# A nanobody against a HicB-like antitoxin domain

The target is a HicB-like antitoxin domain-containing protein from Planctomycetota. Its binding site combines the N-terminal segment, a helix and neighbouring loops. All structures and binding outcomes here were computed, not measured.

Target sequence: MQSKDLTKILKEDVLRKAEKIVAGYKITIEPNQRFSFVGSAVEFPTVLGRGKTQEECLKDTQEALKVAAATMLHFGGNPPKPAPAQSRTEQVNVRVTSAEKDLMTKAAKSLGFRGVGDFIRNTIMECVKSITGA

Starting nanobody: EVQLQASGGGLVQPGGSLRLSCAASGIPKFDWVISWYRQAPGKQREVVATIFAEKQKVYQDSVEGRFTISRDMAKNTVYLQMNSLKPEDTAVYFCNAMYMTHNKYPYWGQGTQVTVSS

Co-folded model of the target and the binder:
Amino acid sequence: MQSKDLTKILKEDVLRKAEKIVAGYKITIEPNQRFSFVGSAVEFPTVLGRGKTQEECLKDTQEALKVAAATMLHFGGNPPKPAPAQSRTEQVNVRVTSAEKDLMTKAAKSLGFRGVGDFIRNTIMECVKSITGA
Amino acid sequence: EVQLQASGGGLVQPGGSLRLSCAASGIPKFDWVISWYRQAPGKQREVVATIFAEKQKVYQDSVEGRFTISRDMAKNTVYLQMNSLKPEDTAVYFCNAMYMTHNKYPYWGQGTQVTVSS
């Protein structure tokens, strides 16, 4: 079966439904040594887009997400829902020593995090998921 | 080069079981949709079961509860366990793989015959 069979399967109404769902996804574009830029969405982690420019990568990622969602809809599956509108509204405060802050800052940079806050949150949430099975 | 190899068909009595295998090579293990289709004599090919890259599974109503699709990541193989087989399950069974993400051509394996008869 060739590409014409896939096109036949993915009808316009399914593609429009998929497009509405993925419009709520938040796309991240990052530099990548292998592909110049890589695009992704947390809602749909198996989907990656690529491009030599950020614009190409964004378009490729949007199309890949739409097609993947449409494929799921066509086969009776459920595409991931857009991430909940939960914003980070809560704050947890801890006091640390200057030495601790320096170490956390260096670790965050070494591991590719945007900052210490992102490093702390991601590290702790991985631990929480390990404990709770979430 | 993508290759799919379906196997495990045969002749069984009603109520019997078979396990079909679809071995995949030349494809990444994690970003494919794998589907089992069947084609009975004089009928159009129809999808029976699908497993998505996210591990969600979908079944045709007539086989739900009797058939189970599963994936062995180590062997890059997808299985269709068929229990409580009925004569209406008689068909040639095909596996199909396609990318979830880019509108690429689906790849088909050779069919394997399943015959359910007294």
């Amino acid at each position: 079966m060739q590409s014409k069979d896939l096109t036949k399967i993915l009808k316009e109404d399914v593609l429009r439904k998929a497009e509405k769902i993925v419009a709520g996804y938040k796309i991240t574009i990052e530099p990548n040594q292998r592909f110049s830029f890589v695009g992704s969405a947390v809602e749909f982690p198996t989907v990656l887009g690529r491009g030599k420019t950020q614009e190409e990568c964004l378009k490729d990622t949007q199309e890949a997400l739409k097609v993947a969602a449409a494929t799921m809809l066509h086969f009776g599956g459920n595409p991931p829902k857009p991430a909940p509108a939960q914003s980070r509204t809560e704050q947890v405060n801890v006091r640390v020593t200057s030495a601790e802050k320096d170490l956390m800052t260096k670790a965050a940079k070494s591991l590719g995090f945007r900052g210490v806050g992102d490093f702390i949150r991601n590290t702790i949430m991985e631990c929480v998921k390990s404990i709770t099975g979430a | 080069e993508v290759q799919l190899q379906a196997s495990g068909g045969g002749l069984v009595q009603p109520g019997g079981s078979l396990r079909l295998s679809c071995a995949a090579s030349g494809i990444p293990k994690f970003d494919w949709v794998i589907s089992w289709y069947r084609q009975a004599p004089g009928k159009q090919r129809e999808v029976v079961a699908t497993i998505f890259a996210e591990k969600q599974k979908v079944y045709q109503d007539s086989v739900e509860g009797r058939f189970t699709i599963s994936r062995d990541m180590a062997k890059n193989t997808v299985y269709l366990q068929m229990n409580s087989l009925k004569p209406e399950d008689t068909a040639v069974y095909f596996c199909n793989a396609m990318y979830m993400t880019h509108n690429k051509y689906p790849y088909w394996g050779q069919g394997t015959q399943v015959t359910v008869s007294s």

Numbering is sequential along each chain, without antibody conventions. Initially, the binder's CDR2 loop lay against target M72, F75 and G77, while CDR3 stretched from target F44 and A68 to the N-terminal segment.

## CDR3 and the N-terminal segment

The first variant, M100V, K104R, Y105R and P106E, came out far ahead in the prediction and became the running best. Binder K104 had only grazed target L6. R104 made a backbone hydrogen bond with it, lay along target E63, A64 and V67, and formed a salt bridge with target D60. Binder E106 bonded to the backbone of target K4, using an amide hydrogen that proline lacks. R105 added hydrogen bonds to target S3, while the smaller V100 kept target A68 but left F44 and M72. The backbone pairing plausibly helped, though no mutation was isolated.

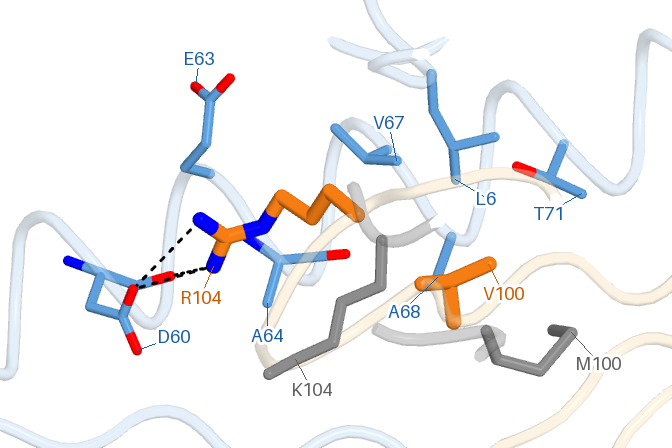
M100V and K104R near target L6, D60 and A68, with old side chains gray, new ones orange and target residues blue. In every panel, a dashed line is a polar contact in that particular model; the text follows the consensus of the predictions, so the two can differ.

With V58R, T101G, R104G and R105E, predicted affinity was far lower. No reliable pose emerged, so only the old contacts offered clues. Glycine at binder 104 could not reach target D60, and two new glycines may have loosened CDR3.

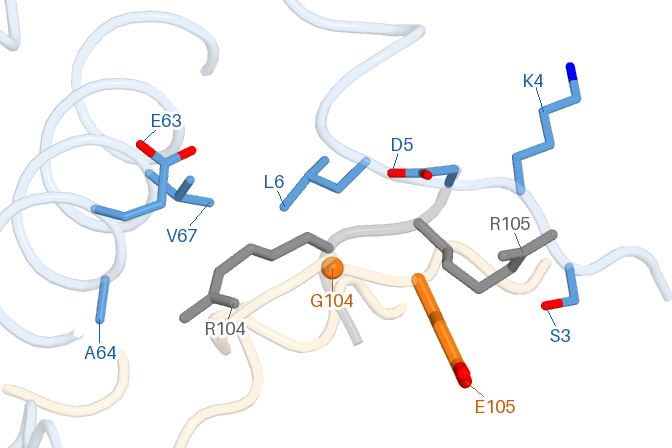
R104G and R105E beside target S3, K4, L6 and E63.

S35L, T101A and Y107R also fell far behind in the prediction, with no dependable placement. These binder positions had touched target F75, V47 and S3, respectively. Leucine may have crowded F75, but any of the mutations could have contributed.

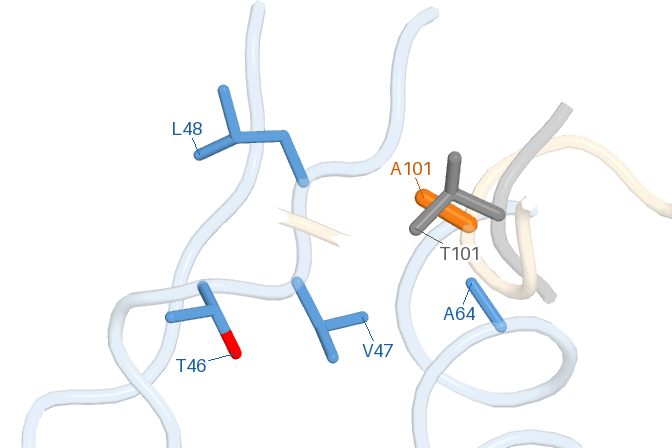
T101A near target T46, V47 and L48.

## CDR1, CDR2 and the F75 patch

F52L alone lowered predicted affinity. Binder F52 had covered target M72, F75 and G77, whereas leucine missed G77. Binder Y37 and V58 also lost their contacts with target F75 and G76. A broad, flat ring seemed to fill this patch better than a branched chain.

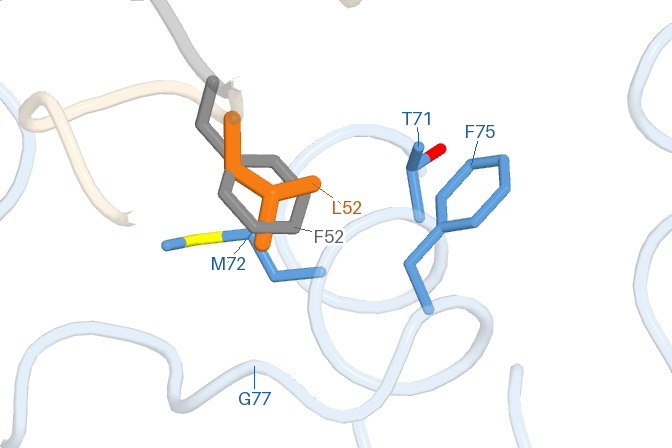
F52L against target M72, F75 and G77.

D31P raised predicted affinity and gave the new running best. In CDR1, the aspartate had scarcely touched target T46, and proline made no lasting contact. Its neighbour, binder W32, however, now packed against target F44 and V47 and hydrogen-bonded to T46. Proline restricts the backbone, so it may have held the tryptophan in a useful position.

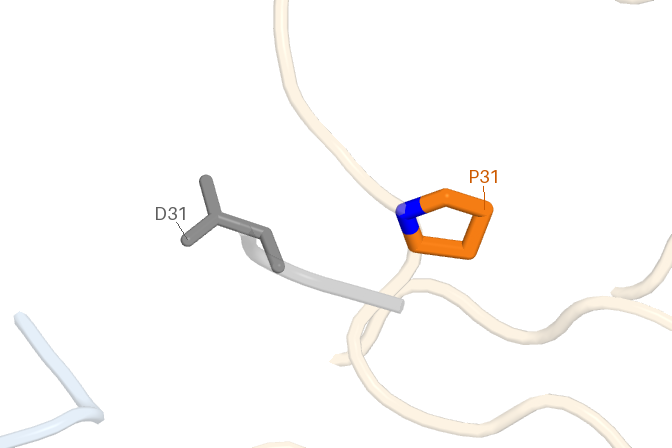
D31P, with the old binder laid onto the new pose and no target residue close enough to draw.

The prediction put S35D, F52D, Y99E and Y107N far behind, and the complex was too uncertain to interpret. Binder positions 35 and 52 had both rested on target F75. Burying carboxylates against that nonpolar ring would probably be costly, since they would shed water without gaining a partner.

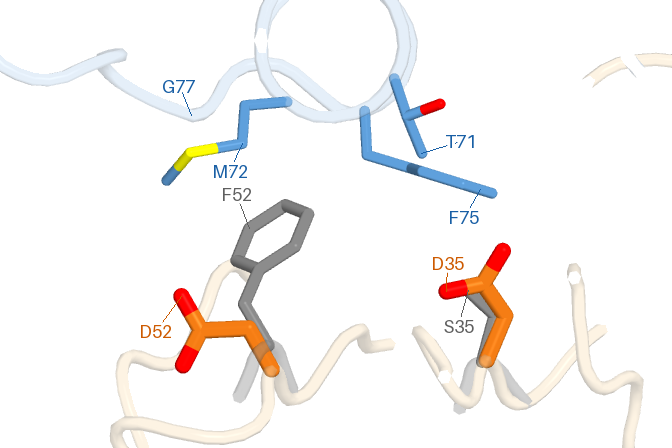
F52D and S35D overlaid on the earlier pose, near target M72 and F75.

F52L, tried again with P31 in place, gave far lower predicted affinity and this time no credible pose. The reshaped CDR1 apparently could not compensate for losing the ring over target M72, F75 and G77.

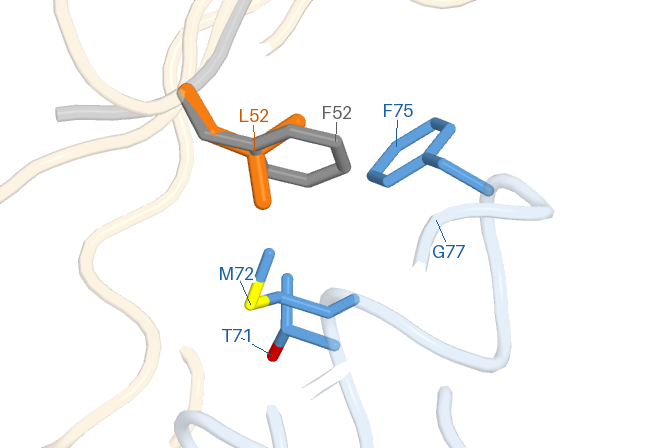
F52L overlaid on the earlier pose, near target M72, F75 and G77.

## The helix face and its edges

Q56W, V100I and R104L landed far behind in the prediction, without a settled binding position. Binder Q56 had hydrogen-bonded to the backbone of target N78, V100 had sat against target V67 and A68, and R104 had paired with target D60. The extra hydrophobic bulk may not have repaid the polar interactions it replaced.

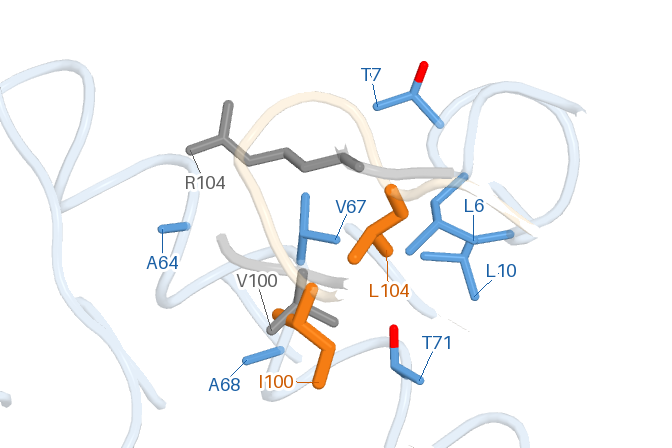
R104L and V100I overlaid on the earlier pose, near target L6, V67 and A68.

Predicted affinity dropped steeply for F52L, E54D, M98A and R105E, again leaving no trustworthy pose. The shorter side chains at binder 54 and 98 risked losing contact with target F44, and with L6 and F75, respectively. F52L had already been enough for such a drop, so little could be learned about the others.

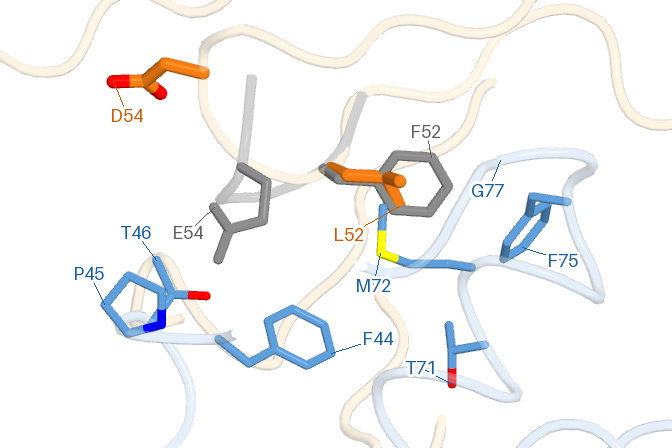
F52L and E54D overlaid on the earlier pose, near target F44, M72 and F75.

F30V left predicted affinity essentially unchanged, and the running best stayed. Binder F30 had no regular partner, and valine only brushed target S110 and L111. Binder M73 picked up a contact with target L111, to no evident benefit.

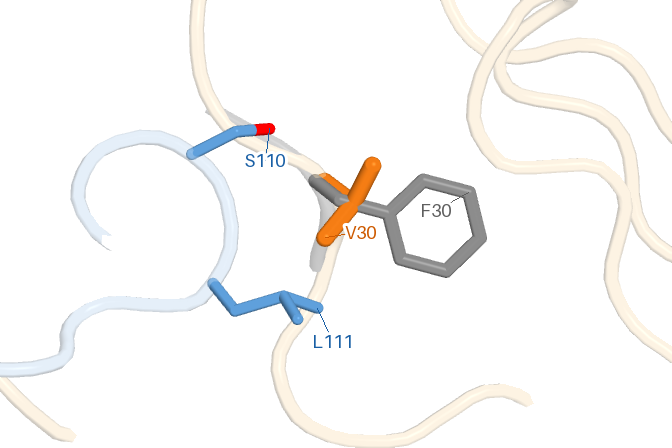
F30V near target S110 and L111, with the old binder laid onto the new pose.

W32Y, H102S, R104G and R105E came out far behind in the prediction and could not be docked convincingly. Binder W32 had spanned target F44, V47, A68 and M72, a surface tyrosine might cover less fully. The variant also removed the side chains linking binder H102 to target R50 and binder R104 to target D60.

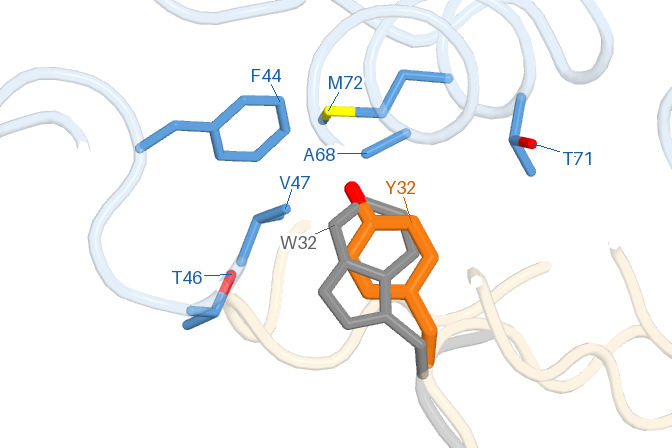
W32Y overlaid on the earlier pose, among target F44, T46, V47 and M72.

For V33R, H102D, R104Y and R105H, predicted affinity was likewise much lower, with the pose unresolved. Aspartate at binder 102 might have suited nearby target R50. However, the variant also put a charge where binder V33 had touched target F75, and gave up the arginine paired with target D60.

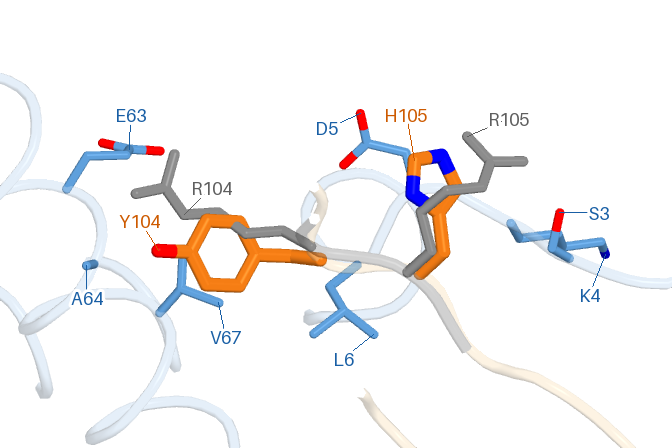
R104Y and R105H overlaid on the earlier pose, near target S3, L6 and E63.

## CDR1 and the end of CDR3

F30V, S35V and R105E came out ahead in the prediction, and all three entered the running best. Binder V35 kept serine's contact with target F75 while offering a more nonpolar surface, although binder V33 lost its own. V30 had no stable partner. E105 gave up arginine's hydrogen bonds to target S3, and binder Y107 gained contact with target M1. Since F30V alone had been neutral, position 35 or 105 was the likelier source of the gain. R105E was evidently tolerable here, despite appearing in earlier losing variants.

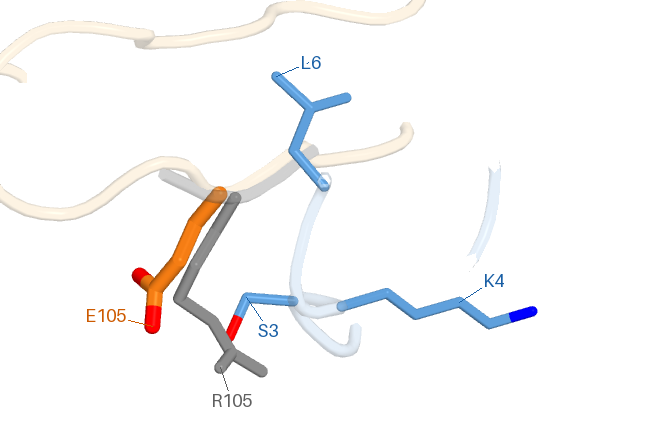
R105E near target S3, K4 and L6, with the old binder laid onto the new pose.

E106P by itself gave lower predicted affinity. Proline still touched target K4 but could not donate the backbone hydrogen bond, and contact with target I9 disappeared. Binder R104 also lost its backbone bond to target L6 and its salt bridge to D60. This suggested that position 106 kept the neighbouring stretch of CDR3 aligned.

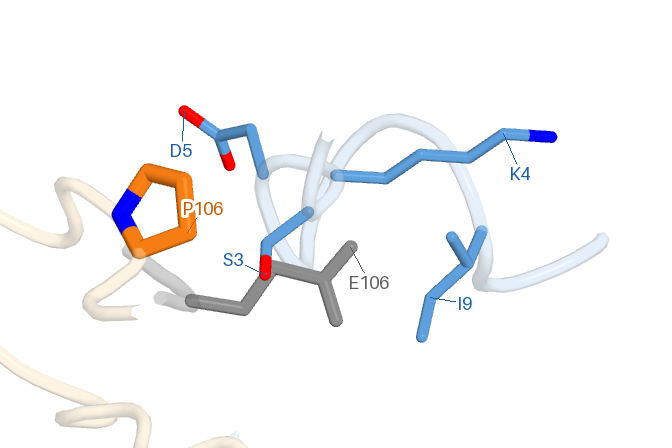
E106P beside target S3, K4 and I9.

V30N, F52I and E105R trailed the running best in the prediction. Binder R105 regained its hydrogen bonds to target S3, and N30 bonded to the backbone of target L111. Yet I52 retained only target M72, losing F75 and G77, and binder W32 shifted its hydrogen bonding from target T46 to A68 and T71. Losing the ring at 52 may have outweighed the added bonds.

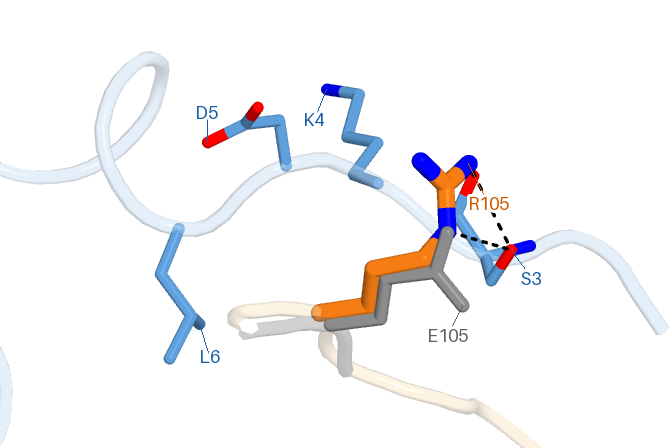
E105R beside target S3, K4 and L6.

## The surface around F44 and V47

With V58T, Y99N and V100Y, predicted affinity declined. Binder T58 added a hydrogen bond to the backbone of target F75, and position 99 remained marginal. Y100 reached target F44 and T71, but binder W32 lost its packing on target F44 and V47 and its bond to T46. The two large rings appeared to compete for one space.

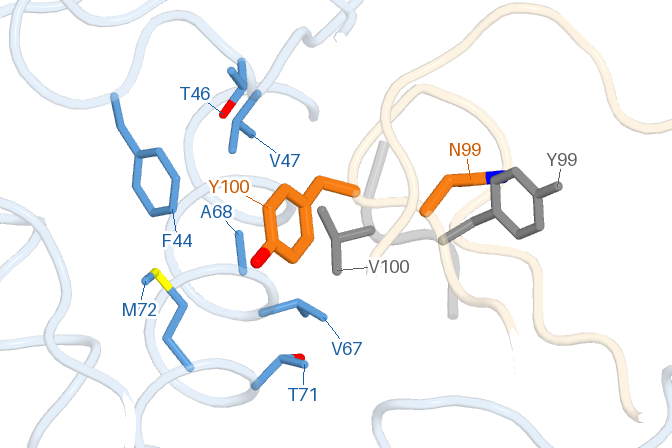
V100Y and Y99N near target F44, V47, A68 and T71.

W32L, V35L and Y107T finished far behind in the prediction. Binder L32 still met target F44 and A68 but lost T46, V47 and M72, and leucine has no side-chain hydrogen bond donor. L35 stayed on target F75 while binder T50 lost contact with it, perhaps through crowding. T107 no longer reached target M1 or S3.

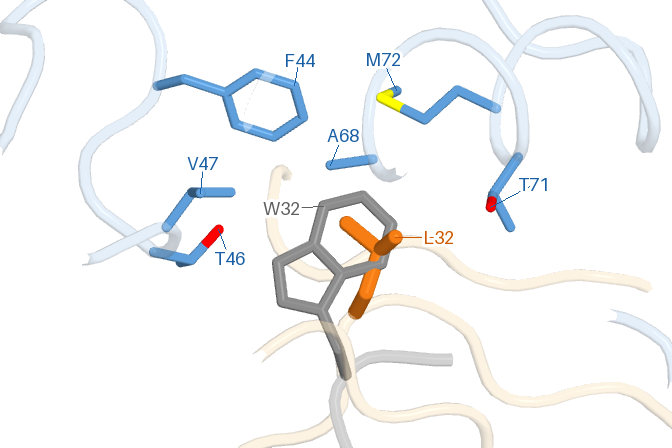
W32L among target F44, T46, V47, A68 and M72.

F52Y, Y99S, E106D and Y107S produced far lower predicted affinity and no clear pose. Tyrosine kept a ring at binder 52 but added a hydroxyl near the largely nonpolar patch at target M72 and F75. The shorter residues at binder 106 and 107 may have lost target I9 and M1. The cause remained uncertain.

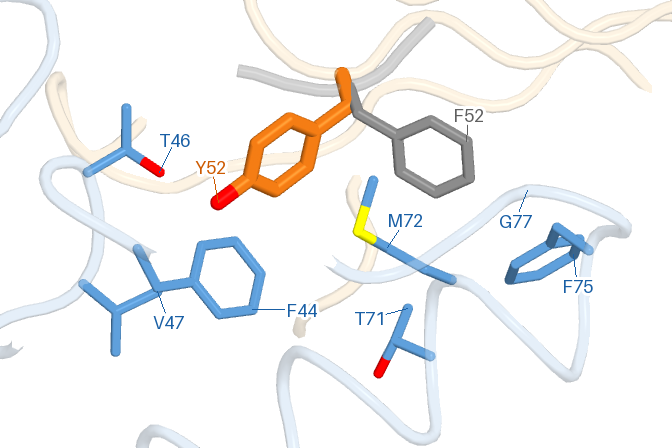
F52Y overlaid on the earlier pose, near target M72, F75 and G77.

## What this target wants from a binder

The best design carried F30V, D31P, S35V, M100V, K104R, Y105E and P106E. Its predicted affinity was far higher than the start's, with moderate confidence in the modelled interface.

Final nanobody: EVQLQASGGGLVQPGGSLRLSCAASGIPKVPWVIVWYRQAPGKQREVVATIFAEKQKVYQDSVEGRFTISRDMAKNTVYLQMNSLKPEDTAVYFCNAMYVTHNREEYWGQGTQVTVSS

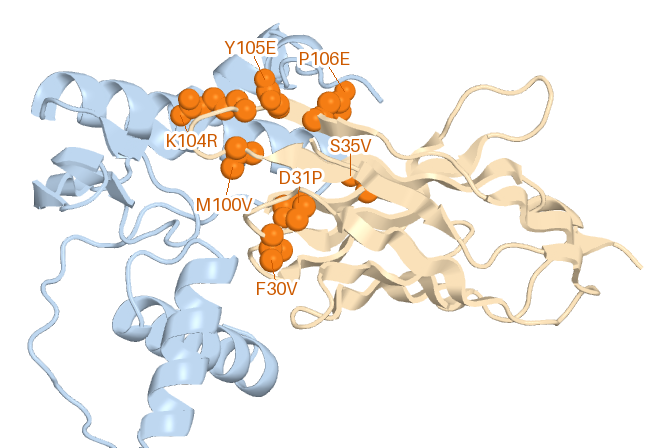
The final complex, with the target pale blue, the binder pale orange and side chains differing from the start as orange spheres.

The predictions favored phenylalanine at binder 52 over target M72, F75 and G77, with compact, uncharged neighbours such as V35. At target F44, T46 and V47 they favored binder W32, preceded by proline and given room by a small V100. Along the N-terminal segment they favored CDR3 backbone pairing with target K4 and L6, with E106 supplying a free amide and R104 also reaching target D60. Binder positions 30 and 105 appeared more tolerant.

The clearest mutations to avoid were leucine at binder 52 and proline at 106, each unfavorable on its own in the predictions. Combined variants argued more tentatively against charges beside target F75, extra bulk at binder 100, and replacing W32 or R104.